# Side-chain swaps in a nanobody against a bacterial RCK domain protein

The target is a bacterial RCK C-terminal domain-containing protein.

Target sequence: MKPAVVDFIEFATRSGNLELQMEEIKVKGTSHIVDRSLDECGIRKEMGIIIVAIKRESGEMKFNPTSTSIIKQGDTLVAMGETKQLQALEDLVGV

Starting nanobody, numbered sequentially along the chain: QVQLVETGGGLVQAGGSLRLSCVASGGGYEIRFVGWFRQAPGKERDFVAGIVVSGDITYYQDSVKGRFTISRDNAKNTVYLQMNSLKPEDTAVYYCKALWRSILNRSDALSVWGRGTLVTVSS

All structures and outcomes here are computed predictions, and none has been measured in the laboratory.

## 1. S54G and R106I

Together, S54G and R106I seem to diminish predicted affinity greatly. In the starting binder, R106 of CDR3 forms salt bridges with target E90 and D91 and hydrogen-bonds to the backbone of Q87, while S54 of CDR2 only grazes the target. The candidate cannot be placed reliably. Isoleucine offers neither charge nor a hydrogen-bonding side chain, so losing an engaged arginine is the likelier cause. The starting design remains the parent sequence.

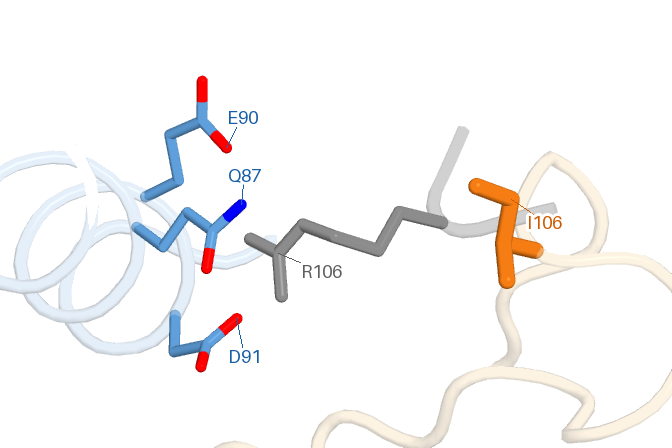
R106I overlaid on the parent pose, with the old side chain in gray, the new one in orange and target Q87, E90 and D91 in blue. These views use one predicted model apiece and draw its polar contacts as dashes; the text goes by what most predictions agree on, which may be fewer bonds.

## 2. R106G and A109E

Relative to the parent sequence, R106G with A109E is predicted to strongly disfavor complex formation. Glycine removes the same arginine contacts, and glutamate adds a charge where binder A109 brushes target V95. No dependable pose emerges. A more negative CDR3 may be ill suited to target E90 and D91, and neither swap is kept.

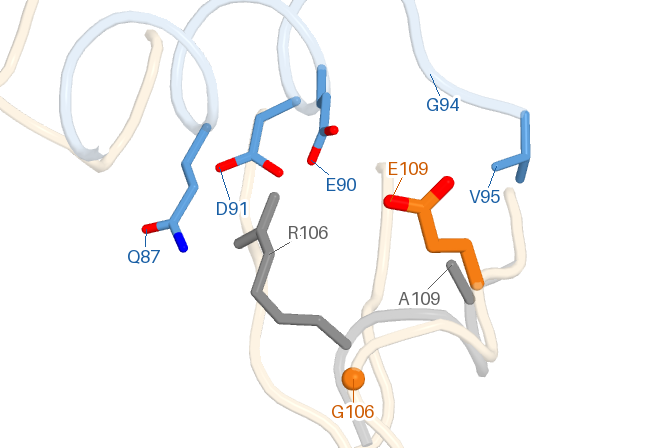
R106G and A109E overlaid on the parent pose, near target Q87, E90, D91 and V95.

## 3. R32L, F33Y, K97H and R101I

The variant carrying R32L, F33Y, K97H and R101I is modelled as a large loss of affinity. In the parent, binder R32 of CDR1 and R101 of CDR3 both pair with target D91, while binder F33 rests against target H32 and L92 and binder K97 is peripheral. The candidate has no settled pose, plausibly because aliphatic residues cannot replace the charges around D91.

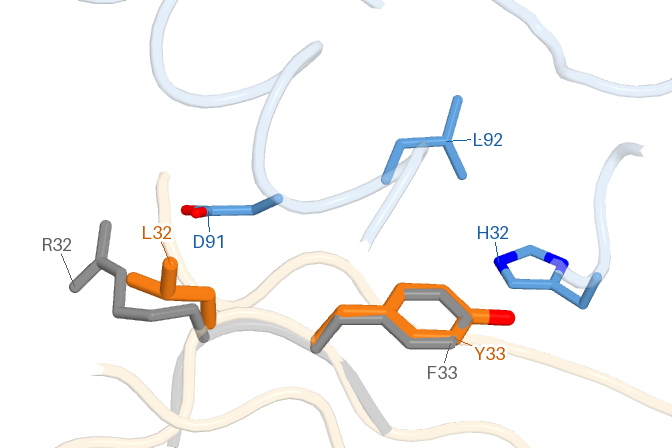
F33Y and R32L overlaid on the parent pose, near target H32, D91 and L92.

## 4. S54D and L99I

The predicted effect of S54D with L99I on binding is strongly unfavorable. Binder L99, in CDR3, lies against target D91, G94 and V95, and binder S54 sits near target K84 and A88. A branch closer to the backbone may fit poorly at 99, or aspartate may be costly to shield from water at 54. Without a reliable pose, the contacts cannot decide.

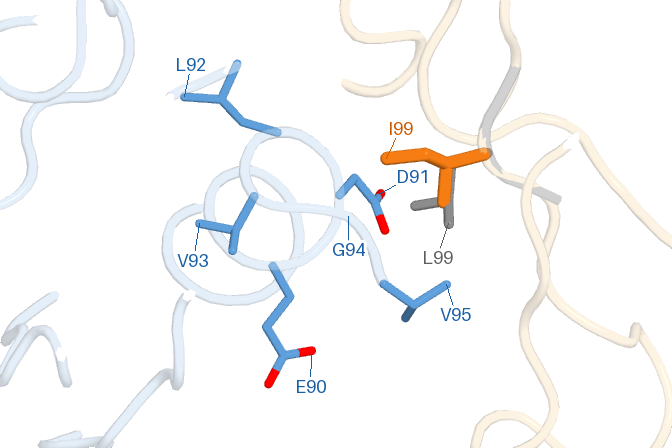
L99I overlaid on the parent pose, near target D91, G94 and V95.

## 5. V52L and W100F

V52L and W100F together seem to enhance predicted affinity. In CDR2, leucine keeps valine's contacts with target A88 and L92 and also reaches D91, whereas binder position 100 has no lasting contact before or after. Elsewhere, binder F33 gains target V95, and binder Y59 hydrogen-bonds to the backbone of target C41. Binder F37 and L99 lose target H32 and V95, respectively.

The longer side chain at 52 may fill the space against the target helix better, although an indirect effect of W100F is possible. Both swaps enter the parent sequence.

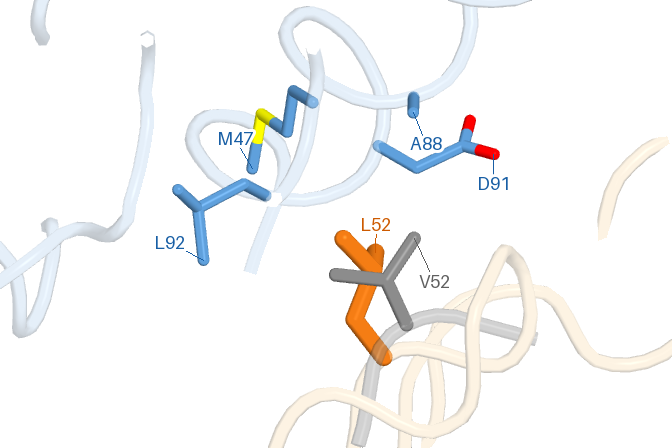
V52L with target M47, A88, D91 and L92.

## 6. F33L and R101Y

Compared with the new parent sequence, F33L with R101Y is expected to strongly disfavor complex formation. The ring of binder F33 spans target H32, L92 and V95, and binder R101 pairs with target D91. Leucine probably covers less of that patch, and tyrosine cannot form the salt bridge. Either could explain why no convincing complex is found.

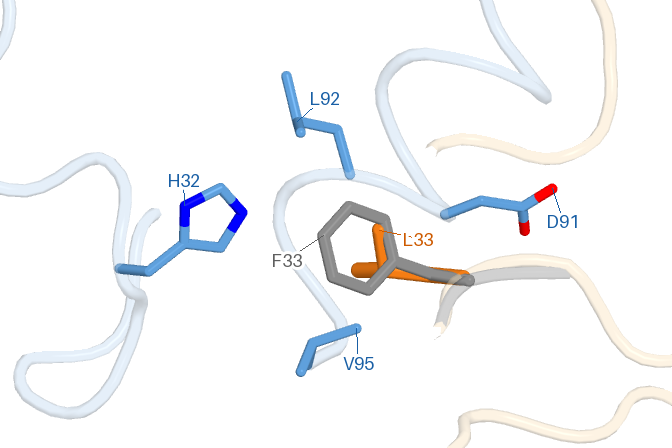
F33L overlaid on the parent pose, near target H32, L92 and V95.

## 7. R32M, L52E, R101S and S111R

The R32M, L52E, R101S and S111R variant is computed to reduce affinity sharply. It removes the arginines at 32 and 101 that pair with target D91 and puts an acid where binder L52 meets target A88, D91 and L92. Its pose is uncertain, but lost attraction and added repulsion are reasonable suspects. The new arginine at 111, on the fringe near target G94, does not rescue it.

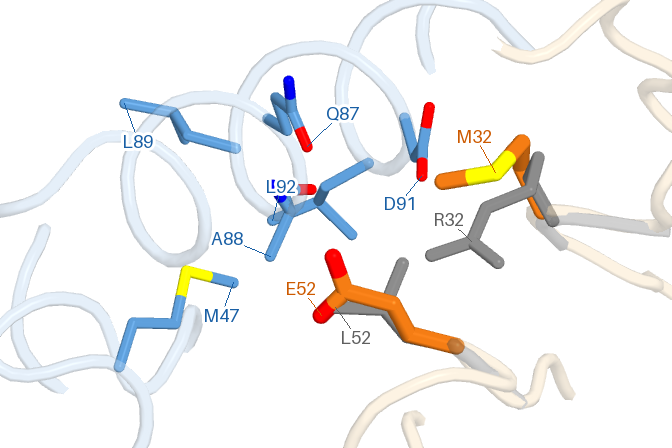
L52E and R32M overlaid on the parent pose, near target M47, A88, D91 and L92.

## 8. F33P and L99N

For F33P with L99N, the modelled effect on binding is highly unfavorable, and the binder finds no clear position. Proline removes the ring lying on target H32, L92 and V95 and may distort CDR1. Asparagine puts a polar group where binder L99 meets target D91 and G94. Both swaps give up nonpolar surface, and their effects cannot be separated.

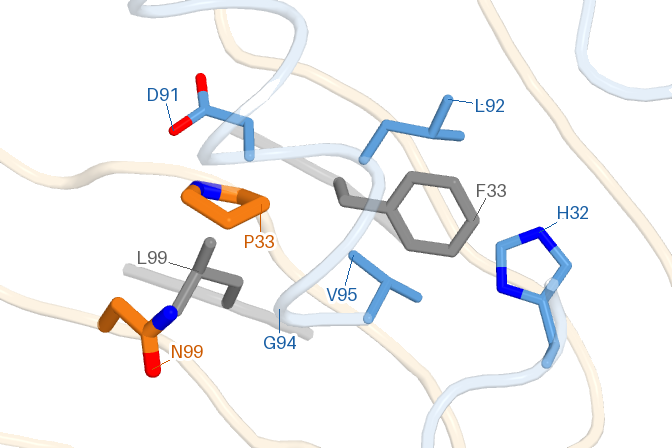
F33P and L99N with target H32, D91, L92, G94 and V95.

## 9. G55Y and L99R

G55Y and L99R together appear to raise predicted affinity. Binder G55, in CDR2, has no stable contact, whereas tyrosine reaches target E46, M47 and A88. At binder position 99, arginine gives up target G94 but stays against D91 and adds a salt bridge to it.

Neighboring contacts rearrange. Binder L52 shifts from target A88 and D91 to M47, and binder R101 gains target Q87 and a salt bridge with E90, while binder R106 draws back from Q87. New aromatic packing and better charge pairing may both contribute, and both swaps are carried forward.

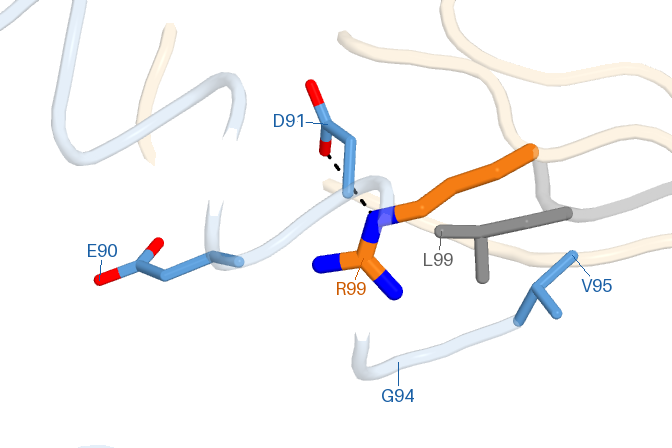
L99R with target E90, D91, G94 and V95.

## 10. I57L, L104A, R106P and S111V

Relative to the parent sequence, I57L, L104A, R106P and S111V are predicted to favor complex formation. In CDR2, residue 57 keeps target E46 but loses M47, and binder L52 regains target D91. The CDR3 positions have little or no contact before or after, so the contacts do not clearly explain the gain.

Losing R106 is tolerated here, unlike in candidates 1 and 2, perhaps because binder R101 now holds target Q87, E90 and D91. All four swaps join the parent sequence.

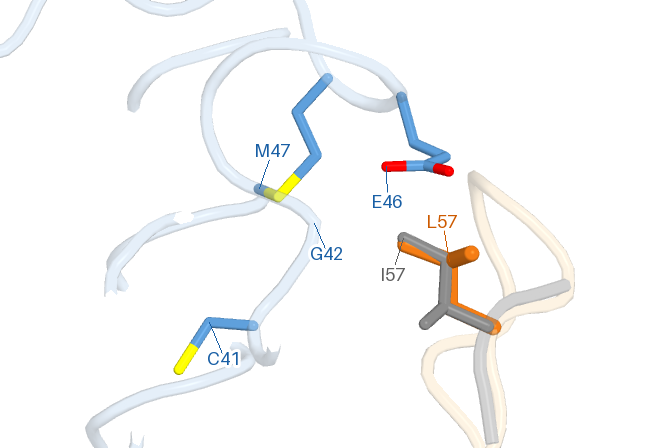
I57L with target C41, G42, E46 and M47.

## 11. V53L and D108N

The V53L and D108N variant is modelled as affinity-neutral. Neither binder position, in CDR2 and CDR3 respectively, holds a persistent contact with the target in either form. The added bulk and lost charge presumably fall outside the interface, and the parent sequence is retained.

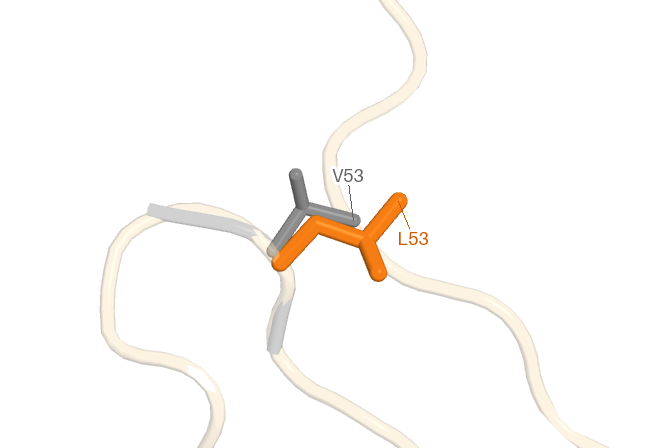
V53L, with no target residue close enough to be drawn.

## 12. R32E, Y55F, L57Y and K97D

The computed effect of R32E, Y55F, L57Y and K97D on binding is strongly unfavorable. Charge is reversed at binder R32, which pairs with target D91, and at binder K97, which touches target V95. The other swaps remove a hydroxyl and add bulk beside target E46. No trustworthy pose results. Repulsion from the acidic target surface is a plausible cause, so the conservative Y55F cannot be judged on its own.

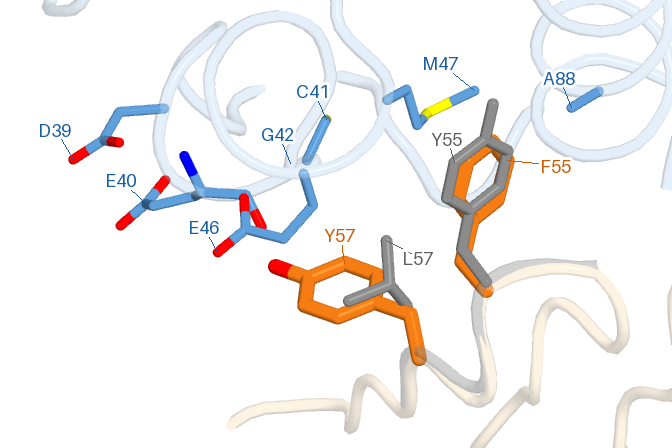
Y55F and L57Y overlaid on the parent pose, near target C41, E46, M47 and A88.

## 13. F33M, L52I, L57Y and R101Y

F33M, L52I, L57Y and R101Y seem to lower predicted affinity greatly. Binder Y101 loses all of the arginine's contacts with target Q87, E90 and D91. Binder M33 trades target H32 for D91, binder I52 trades target D91 for A88, and binder Y57 stays on target E46, which binder Y55 releases. The lost salt bridges and backbone hydrogen bond at 101 are the most evident deficit, though the altered packing may add to it.

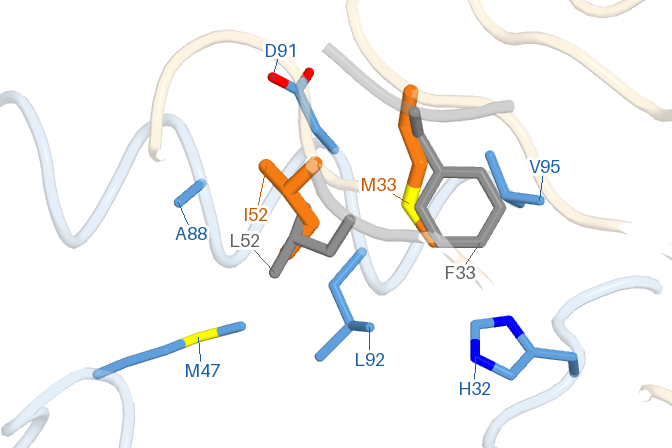
F33M and L52I with target H32, M47, A88, D91, L92 and V95.

## 14. S102N and I103R

Against the parent sequence, S102N with I103R is expected to leave complex formation essentially unaffected. These CDR3 positions directly follow binder R101, yet neither engages the target before or after. An added arginine apparently offers little without a partner, and the swaps are not kept.

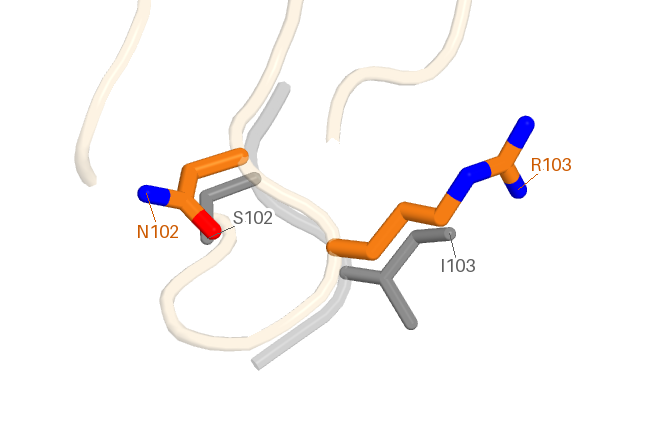
S102N and I103R, with no target residue near enough to be shown.

## 15. I103R and S107R

The I103R and S107R variant is about neutral for predicted affinity. Binder R103 again finds no partner, and binder R107 lacks even the glancing contact that serine makes with target Q87. This suggests that the placement of positive charge matters more than the net charge of CDR3. The parent sequence stands.

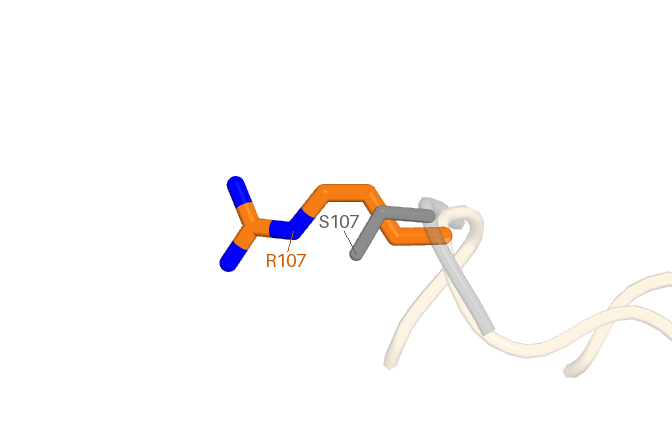
S107R, with no target residue within drawing distance.

## 16. L52K and S54Y

For L52K with S54Y, the predicted effect on binding is very unfavorable, with no well-defined complex. Binder L52 sits among target M47, D91 and L92, so lysine would probably bury its charge in largely nonpolar surroundings despite the nearby acid. Tyrosine might also crowd target A88, which binder S54 only skims.

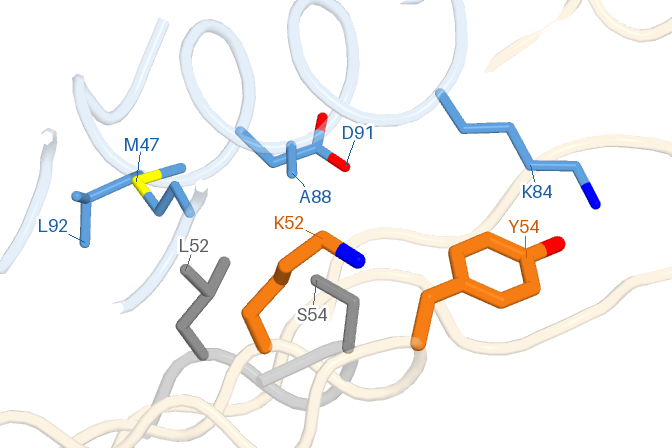
L52K and S54Y with target M47, K84, A88, D91 and L92.

## 17. Y55L, L57I, R99L and P106R

Y55L, L57I, R99L and P106R together seem to diminish predicted affinity. Binder L55 keeps target M47 and A88 but exchanges E46 for K84, while binder I57 stays on E46. Binder L99 retains its packing without the salt bridge to target D91, and binder L52 slips from target M47 and D91 to A88. The restored R106 recovers its original bonds to target Q87, E90 and D91, but these apparently do not offset the other changes.

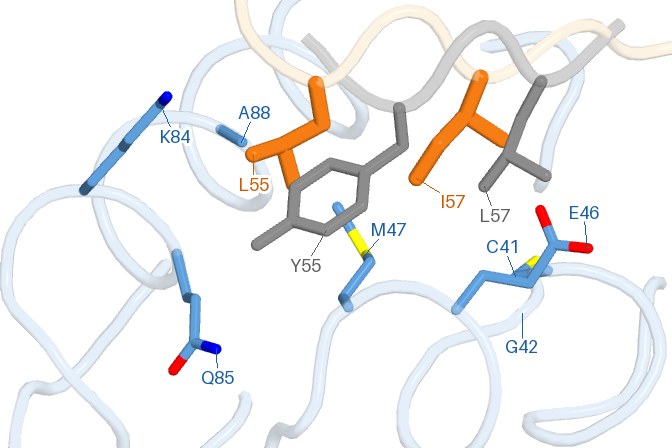
Y55L and L57I with target E46, M47, K84 and A88.

## 18. V53L, Y55L, L57I and R99L

Relative to the parent sequence, V53L, Y55L, L57I and R99L are predicted to disfavor complex formation. Binder L53 stays off the target and binder I57 adds target M47. Once more, residue 55 loses target E46, residue 99 loses its salt bridge, and binder L52 shifts toward target A88. The repeated decline points to the swaps shared with candidate 17, at 55, 57 and 99, without singling one out.

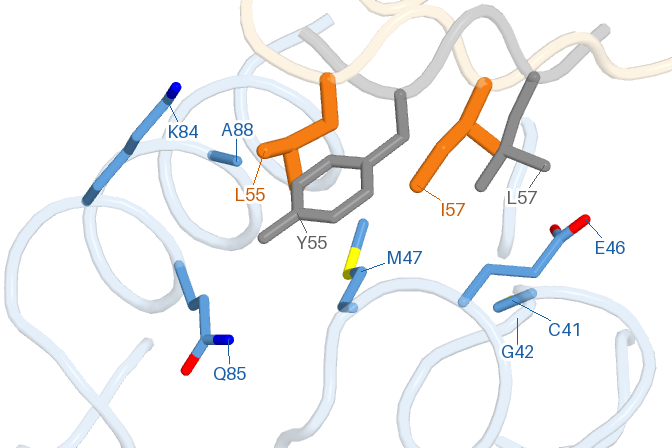
Y55L and L57I beside target C41, E46, M47 and A88.

## 19. L57T, Y59D, R101H and P106L

The L57T, Y59D, R101H and P106L variant is modelled as a large reduction in affinity. Binder Y59, in CDR2, lies against target H32, C41 and L92 and hydrogen-bonds to the C41 backbone. Aspartate exchanges all this for a salt bridge with target R36, which loses its hydrogen bond to the backbone of binder Y60.

Binder H101 touches target Q87 and hydrogen-bonds to D91 but forms no salt bridges. Binder T57 keeps target E46, and binder L106 stays clear. The new ion pair seems a poor substitute for the losses at 59 and 101.

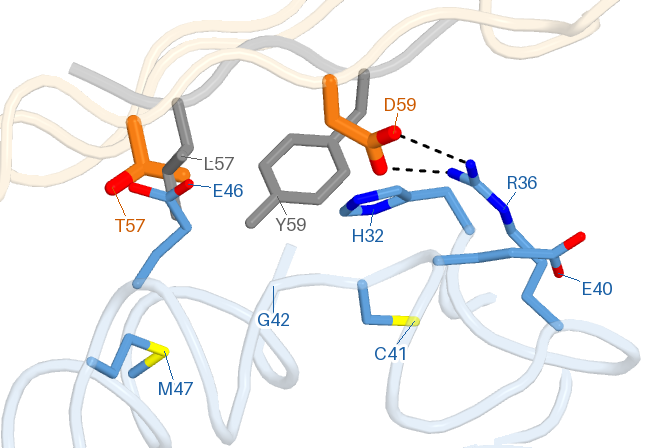
Y59D and L57T with target H32, R36, C41 and E46.

## The resulting design and the target's preferences

The best design is candidate 10, which is predicted to bind far better than the start. It carries V52L, G55Y, I57L, L99R, W100F, L104A, R106P and S111V.

Final sequence: QVQLVETGGGLVQAGGSLRLSCVASGGGYEIRFVGWFRQAPGKERDFVAGILVSYDLTYYQDSVKGRFTISRDNAKNTVYLQMNSLKPEDTAVYYCKARFRSIANPSDALVVWGRGTLVTVSS

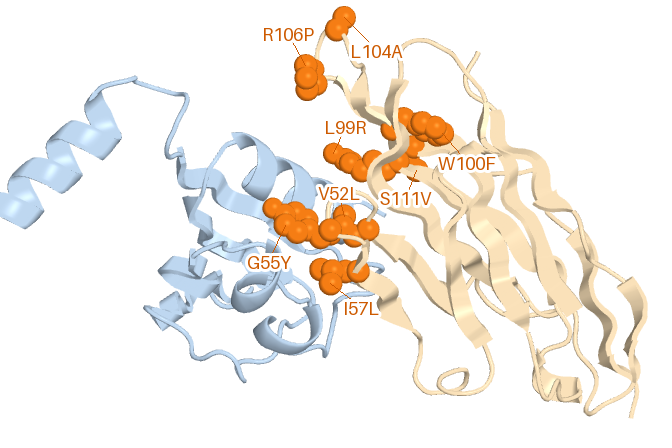
The whole final complex, with the target in pale blue, the binder in pale orange and side chains that differ from the start as orange spheres.

Because every candidate combines swaps, the preferences of single positions remain inferences. The predictions favor arginines that reach the acidic face of the target helix. Binder R32, R99 and R101 converge on target D91, and R101 also holds target E90 and the backbone of Q87. With that arrangement in place, binder R106 appears dispensable, and arginines at 103 and 107 bring no evident gain.

Beside this charged cluster, the predictions favor aromatic and aliphatic side chains. Binder F33 covers target H32, L92 and V95, and binder Y59 combines ring packing with a hydrogen bond to the backbone of target C41. Leucine at 52 fits against target M47 and L92, tyrosine at 55 extends the interface over target E46, M47 and A88, and leucine at 57 adjoins E46. In the binder framework, F37, F47 and the backbone of Y60 meet target V95, H32 and R36, respectively.

The predictions weigh against replacing binder R32, F33, Y59 or R101, placing either charge at 52, and introducing acids near target E90 and D91. They favor a binder that surrounds D91 with well-placed positive charge while keeping the adjoining nonpolar surface covered.